# Fitting a minibinder to ribosomal protein uS11

Let us begin with an isoleucine on a loop of the target, the spot where the binder's first and third helices both came to rest. The target was the small ribosomal subunit protein uS11 from Korarchaeum cryptofilum, and the binder was a helical miniprotein of 65 residues. Nothing here was measured: every structure and every effect on binding was computed.

Target sequence: MSTERKGKIGVAHIYSSFNDTIVHITDITGAETLARYSGGMFVDADRLEGSPYAALKAAMAAAKEAQRKGITHLIVKVRAPGGIKSRIPGPGATAAIRGLSRSQLTLIRVEDVTPIPHDGCRRPHGRRGRRV

Starting binder: SDDANAEIWEALLKLVDIFGGEPVSYAEFRRAFKEVYGKNISGFSDAQLQNIYDTFKDLQAARQQ

A model of the two together, with the target as the first chain:
Amino acid sequence: MSTERKGKIGVAHIYSSFNDTIVHITDITGAETLARYSGGMFVDADRLEGSPYAALKAAMAAAKEAQRKGITHLIVKVRAPGGIKSRIPGPGATAAIRGLSRSQLTLIRVEDVTPIPHDGCRRPHGRRGRRV
Amino acid sequence: SDDANAEIWEALLKLVDIFGGEPVSYAEFRRAFKEVYGKNISGFSDAQLQNIYDTFKDLQAARQQ
């Protein structure tokens, strides 16, 4: 019923570590996954799963799929795994951002949302079964 | 639906215009979003409303560059 084509916004979550890069695009509410790709899907060796090349390919695939579903704009949120020893995003983070930007999608904002670890009571404890 | 995404985005842009760069609490955001969106928001879960609020804050921040 639209007399004018309006853009649609998605949220791209880039989870980047030295072992892999995951690009996960959701709709504005987060209820629907529009695309989800990992670097491991594009390389044959485990050591390359976090490489910039793998991340670039994952991001380009995710962007293409999101674009096909009508997305025109993205908010990009980048995070490393977190924790005391792993505060730096993996080598794929910049490559994934470039992969998203090489698409026709407009990147509205790129934000680092890496969790900040607590003090000495910090455990790798979330909702998982790992004891802390 | 497909149109819900665009309608939510349009409502958020209106709220960014209204609030400018002013910090807005989640409670105030929900009241303002309900008014501007103009449709029943009870169909959104709390998690969905939180994600919409996070997107509003991101759009606010992007406007202030």

That isoleucine was the target's Ile28, touched by the binder's Asn5, Ile8 and Thr55. From there, helix 1 lay along the target's Gly7, Lys8 and Ile9, while helix 3 ran from its Thr29 across the strands bearing Ile75, Lys77 and Arg109. Each mutant was built on, and compared with, the best design so far, which we will call the current lead.

## L59I

With L59I, in helix 3, predicted binding was essentially unchanged. The binder's Leu59 had rested against the target's Ile75 and Ile108, whereas isoleucine only grazed Ile9 and Ile75. New contacts elsewhere, with the target's Lys6 and Thr29, brought no net benefit, and the starting design remained the current lead.

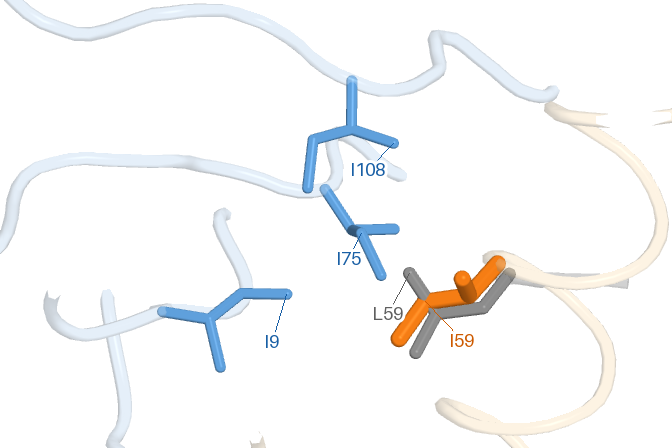
L59I, with the old side chain in gray, the new one in orange, and the target's Ile9, Ile75 and Ile108 in blue. These views use one predicted model apiece and draw its polar contacts as dashes; the text follows the consensus of the predictions, so the two can differ.

## W9F

Over in helix 1, W9F increased predicted affinity. Phenylalanine lay against the target's Gly7, Lys8, Ile9 and His73, just as tryptophan had. Meanwhile the target's Ile75 lost the binder's Leu59 and picked up Thr55. Perhaps the smaller ring let the helices settle more comfortably while covering the same patch. This mutant became the current lead.

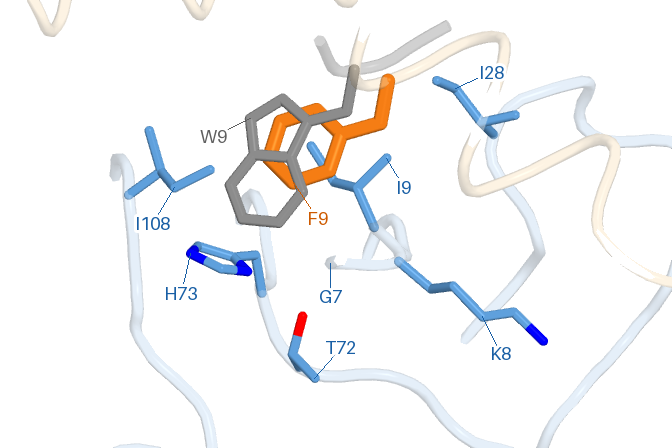
W9F among target residues including Gly7, Lys8, Ile9 and His73.

## F9K

At the same position, F9K made the modelled interaction weaker. Lysine formed hydrogen bonds to the target's backbone at Glu4, Arg5 and Gly7 and still touched Ile9, but it gave up the ring's packing against Gly7, Lys8 and His73. The binder's Thr55 also left the target's Ile75. Hydrogen bonds from a flexible side chain must compete with water, which may have made them a poor trade. Phe9 stayed.

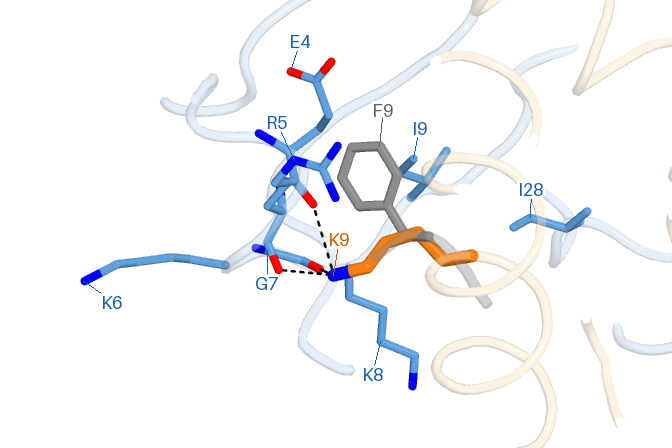
F9K beside the target's stretch from Glu4 to Ile9, and Ile28.

## T55F

T55F, in the middle of helix 3, reduced predicted binding sharply. Threonine had sat against the target's Ile28 and Ile75. With phenylalanine, the binder could not be placed reliably, so we had no new contacts to read. The likely explanation was too little room for a ring, and the change was dropped.

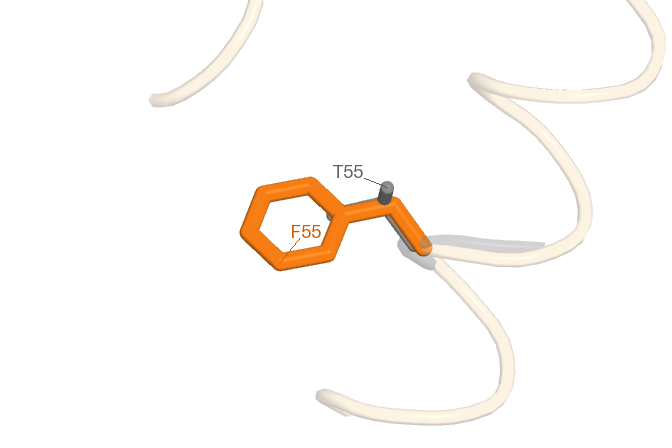
T55F, with the old binder laid onto the new pose and no target residue near enough to draw.

## F9W + A47R + D54R + K57L

The combination F9W + A47R + D54R + K57L was far inferior by the score. Trp9 kept the partners of Phe9, Arg47 and Arg54 merely brushed the target's Thr29 and Lys77 respectively, and Leu57 found no lasting contact. Elsewhere, the binder's Asp2 paired with the target's Lys8, but its Thr55 lost Ile75 and its Asp58 lost the salt bridge to Arg109.

Tryptophan had already compared poorly with phenylalanine, and an arginine near the target's basic strands may have added repulsion. We could not divide the blame, however, and none of these changes was kept.

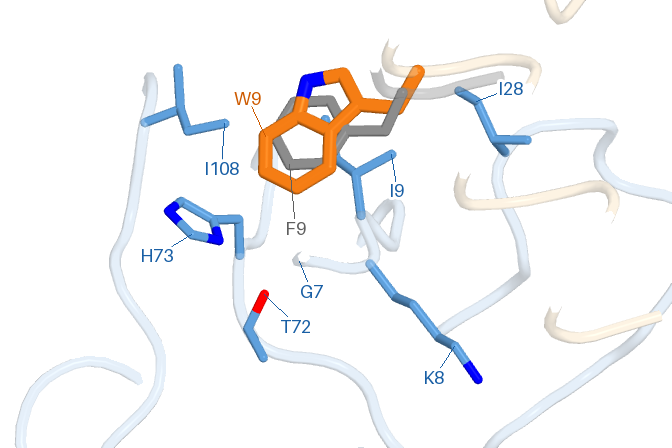
The F9W change among target residues including Gly7, Lys8, Ile9 and His73.

## T55V

Predicted binding was improved by T55V. The partners were still the target's Ile28 and Ile75, so consider the chemistry. Valine has nearly the shape of threonine, with a methyl in place of the hydroxyl. Between isoleucine side chains, that hydroxyl probably shed water without gaining a hydrogen bond, a cost valine would avoid without the bulk of phenylalanine. Val55 joined Phe9 in the current lead.

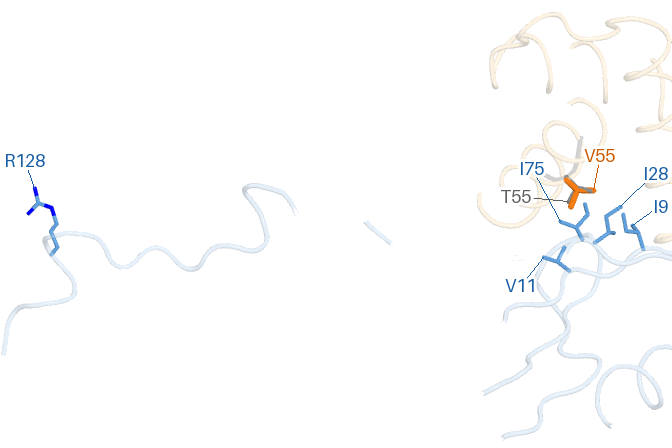
T55V with target residues including Ile9, Val11, Ile28 and Ile75.

## D2S + E22R + N40D + Q48E

Together, D2S + E22R + N40D + Q48E were expected to help slightly. The binder's Asp2 had no stable partner in the current lead, whereas Ser2 leaned on the target's Lys8 and hydrogen-bonded to it. Glu48 lay against the target's Thr29 and Ala31, as glutamine had, and binder loop positions 22 and 40 stayed out of the interface. Serine made the visible difference in contacts, but that did not establish it as the cause. All four changes were carried forward.

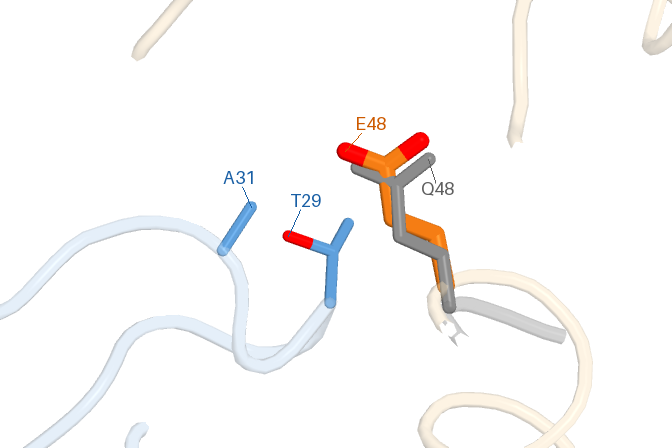
The Q48E change beside the target's Thr29 and Ala31.

## V55T

When V55T put the hydroxyl back, predicted affinity decreased. Threonine held on to the target's Ile28 but lost Ile75, and the binder's Asn5 slipped off Ile28. Added contacts with the target's Lys6 and Ile108 did not compensate. This supported the idea that the spot suited a compact, wholly nonpolar side chain, and Val55 was retained.

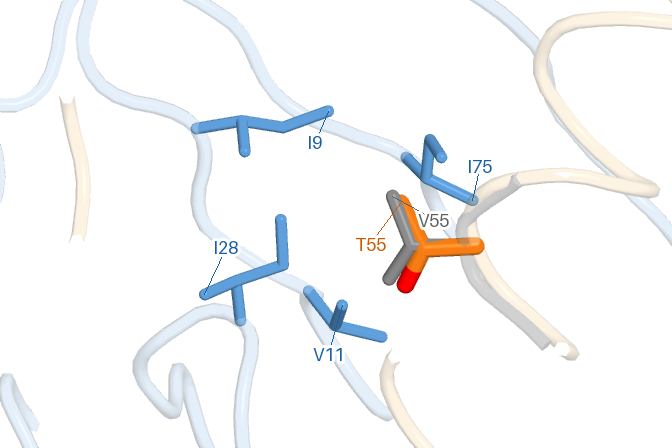
V55T with the target's Ile9, Val11, Ile28 and Ile75.

## S1D + Y26F + E48M + D54R

The modelled interaction got weaker with S1D + Y26F + E48M + D54R. Met48 kept the target's Thr29 and Ala31, and neither Phe26 nor Arg54 engaged the target steadily. Asp1, unlike the serine before it, came near the target's Glu32, a like charge. The binder's Phe44 and Ala61 also lost the target's Thr29 and Arg109, respectively. Repulsion and lost packing were both plausible causes, but no change was tested alone. The current lead stood.

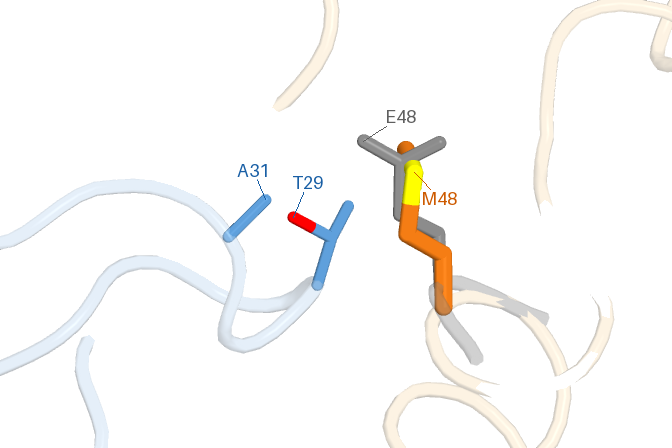
The E48M change beside the target's Thr29 and Ala31.

## Y26F + G43V + D54E + L59I

Y26F + G43V + D54E + L59I left predicted affinity about where it was. Phe26 and Val43 had no consistent partners. You might have expected Glu54 to pair with the target's Lys77, but they hardly met. Ile59 exchanged leucine's packing against the target's Ile108 for glancing contacts with Ile9, Ile75 and Ile108. The set was not adopted.

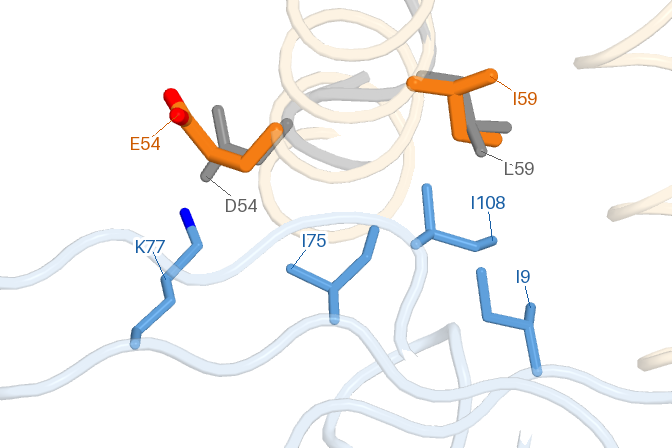
The L59I and D54E changes with the target's Ile9, Ile75, Lys77 and Ile108.

## S2E

Near the start of helix 1, S2E was expected neither to help nor to hurt. Glutamate lost all of serine's contacts with the target's Lys8, but the binder's neighbouring Asp3 formed a salt bridge to that lysine. Either such rearrangements compensated or serine's hydrogen bonds were worth little. The current lead kept Ser2.

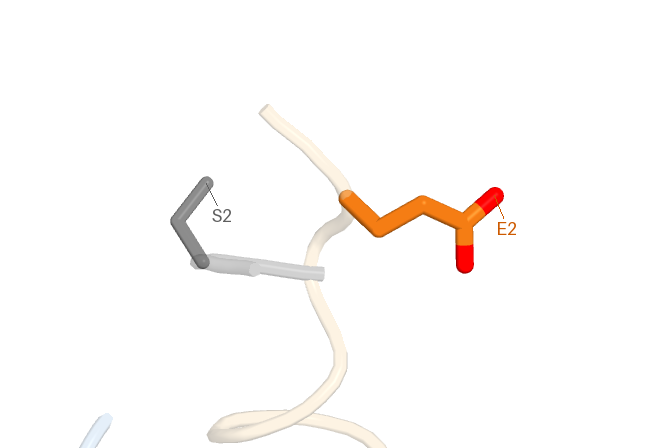
S2E, with the old binder laid onto the new pose and no target residue close enough to show.

## A61D

Toward the end of helix 3, A61D reduced predicted binding. Alanine had touched the target's Arg109, and aspartate kept that contact while adding a salt bridge. That sounded attractive, as did new polar contacts with the target's Arg5 and Glu32, but the binder's Val55 came away from Ile75. One reading was that charge pairs, which water weakens, had been bought at the expense of central packing. Ala61 stayed.

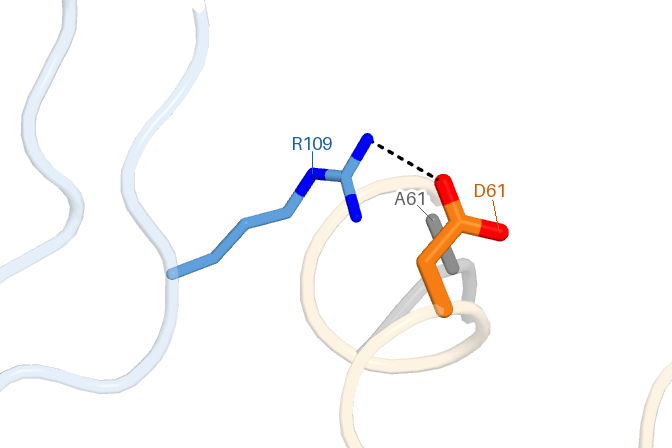
A61D next to the target's Arg109.

## L13Q

L13Q, in helix 1, came out about level by the score. Leucine had made no regular contact, while glutamine lay against the target's Arg5 and hydrogen-bonded to its backbone. So near the target's amino terminus, the chain may have been too mobile to reward this. The change was left behind.

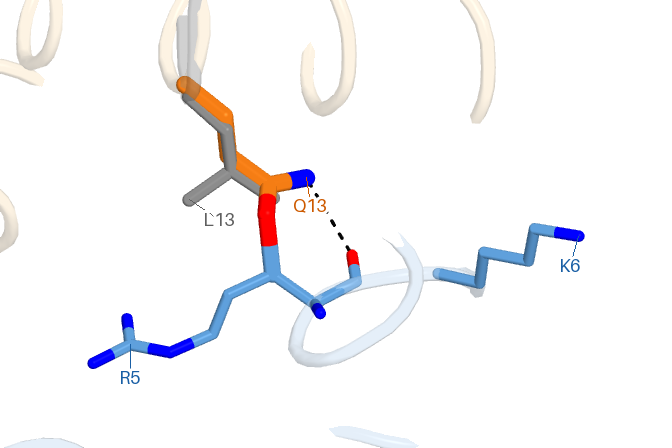
L13Q near the target's Arg5 and Lys6.

## D17Y

A turn further along, D17Y made no appreciable difference to predicted binding. Neither aspartate nor tyrosine held a contact with the target, so the position apparently lay outside the interface. Peripheral contacts appeared elsewhere, but the current lead was not replaced.

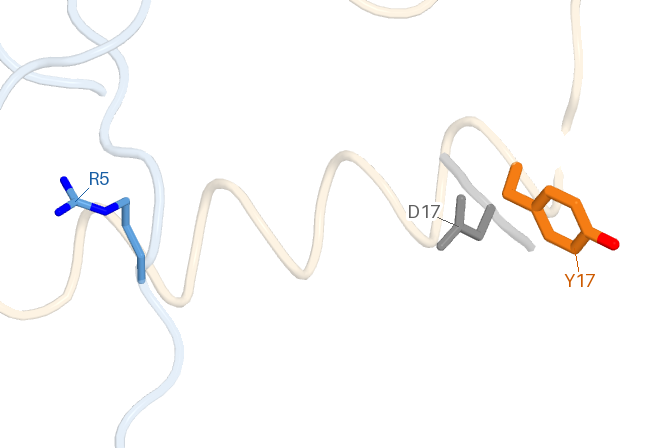
D17Y with the target's Arg5.

## S2Q

With S2Q, the modelled interaction was about as strong as before. Glutamine left the target's Lys8, formed hydrogen bonds with its Glu32 and Lys69, and rested on Leu34. Quite different contacts again gave a similar result, suggesting a tolerant position. Ser2 remained.

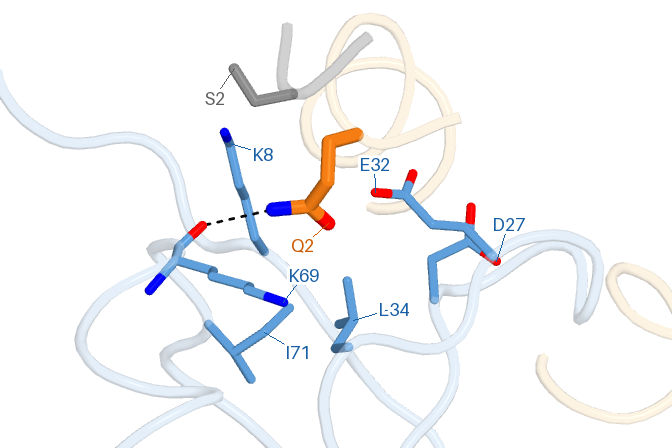
S2Q with target residues including Lys8, Glu32, Leu34 and Lys69.

## D2S + W9F + E22R + N40D + Q48E + T55V

The best design overall carried these six changes. It was far superior to the starting binder by the score, and its interface was predicted with confidence.

Final binder: SSDANAEIFEALLKLVDIFGGRPVSYAEFRRAFKEVYGKDISGFSDAELQNIYDVFKDLQAARQQ

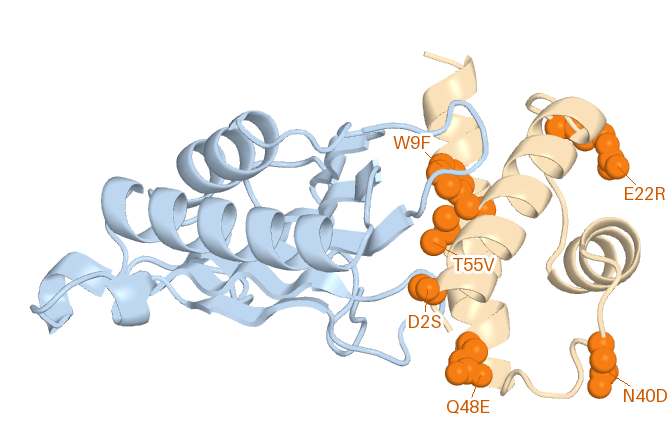
The whole final complex, with the target in pale blue, the binder in pale orange, and side chains that differ from the start as orange spheres.

So what did this target want? Most clearly, the predictions favored nonpolar side chains of fitting size: phenylalanine at binder position 9, against the target's Gly7, Lys8, Ile9 and His73, and valine at position 55, against its Ile28 and Ile75. Around them, the binder's Asn5 and Ile8 met Ile28, its Phe44, Glu48, Asn51 and Ile52 gathered around Thr29, and its Asp58 formed salt bridges with Lys77 and Arg109, although none of those positions was tested alone. Binder positions 2, 13, 17 and 59 tolerated the changes tried.

The predictions disfavored lysine or tryptophan at position 9, a hydroxyl or especially a large ring at 55, and aspartate in place of alanine at 61. Arginine at 54 remained only a suspect, having appeared solely in combinations. Above all, new hydrogen bonds and salt bridges did not improve predicted binding when the central packing was lost along the way.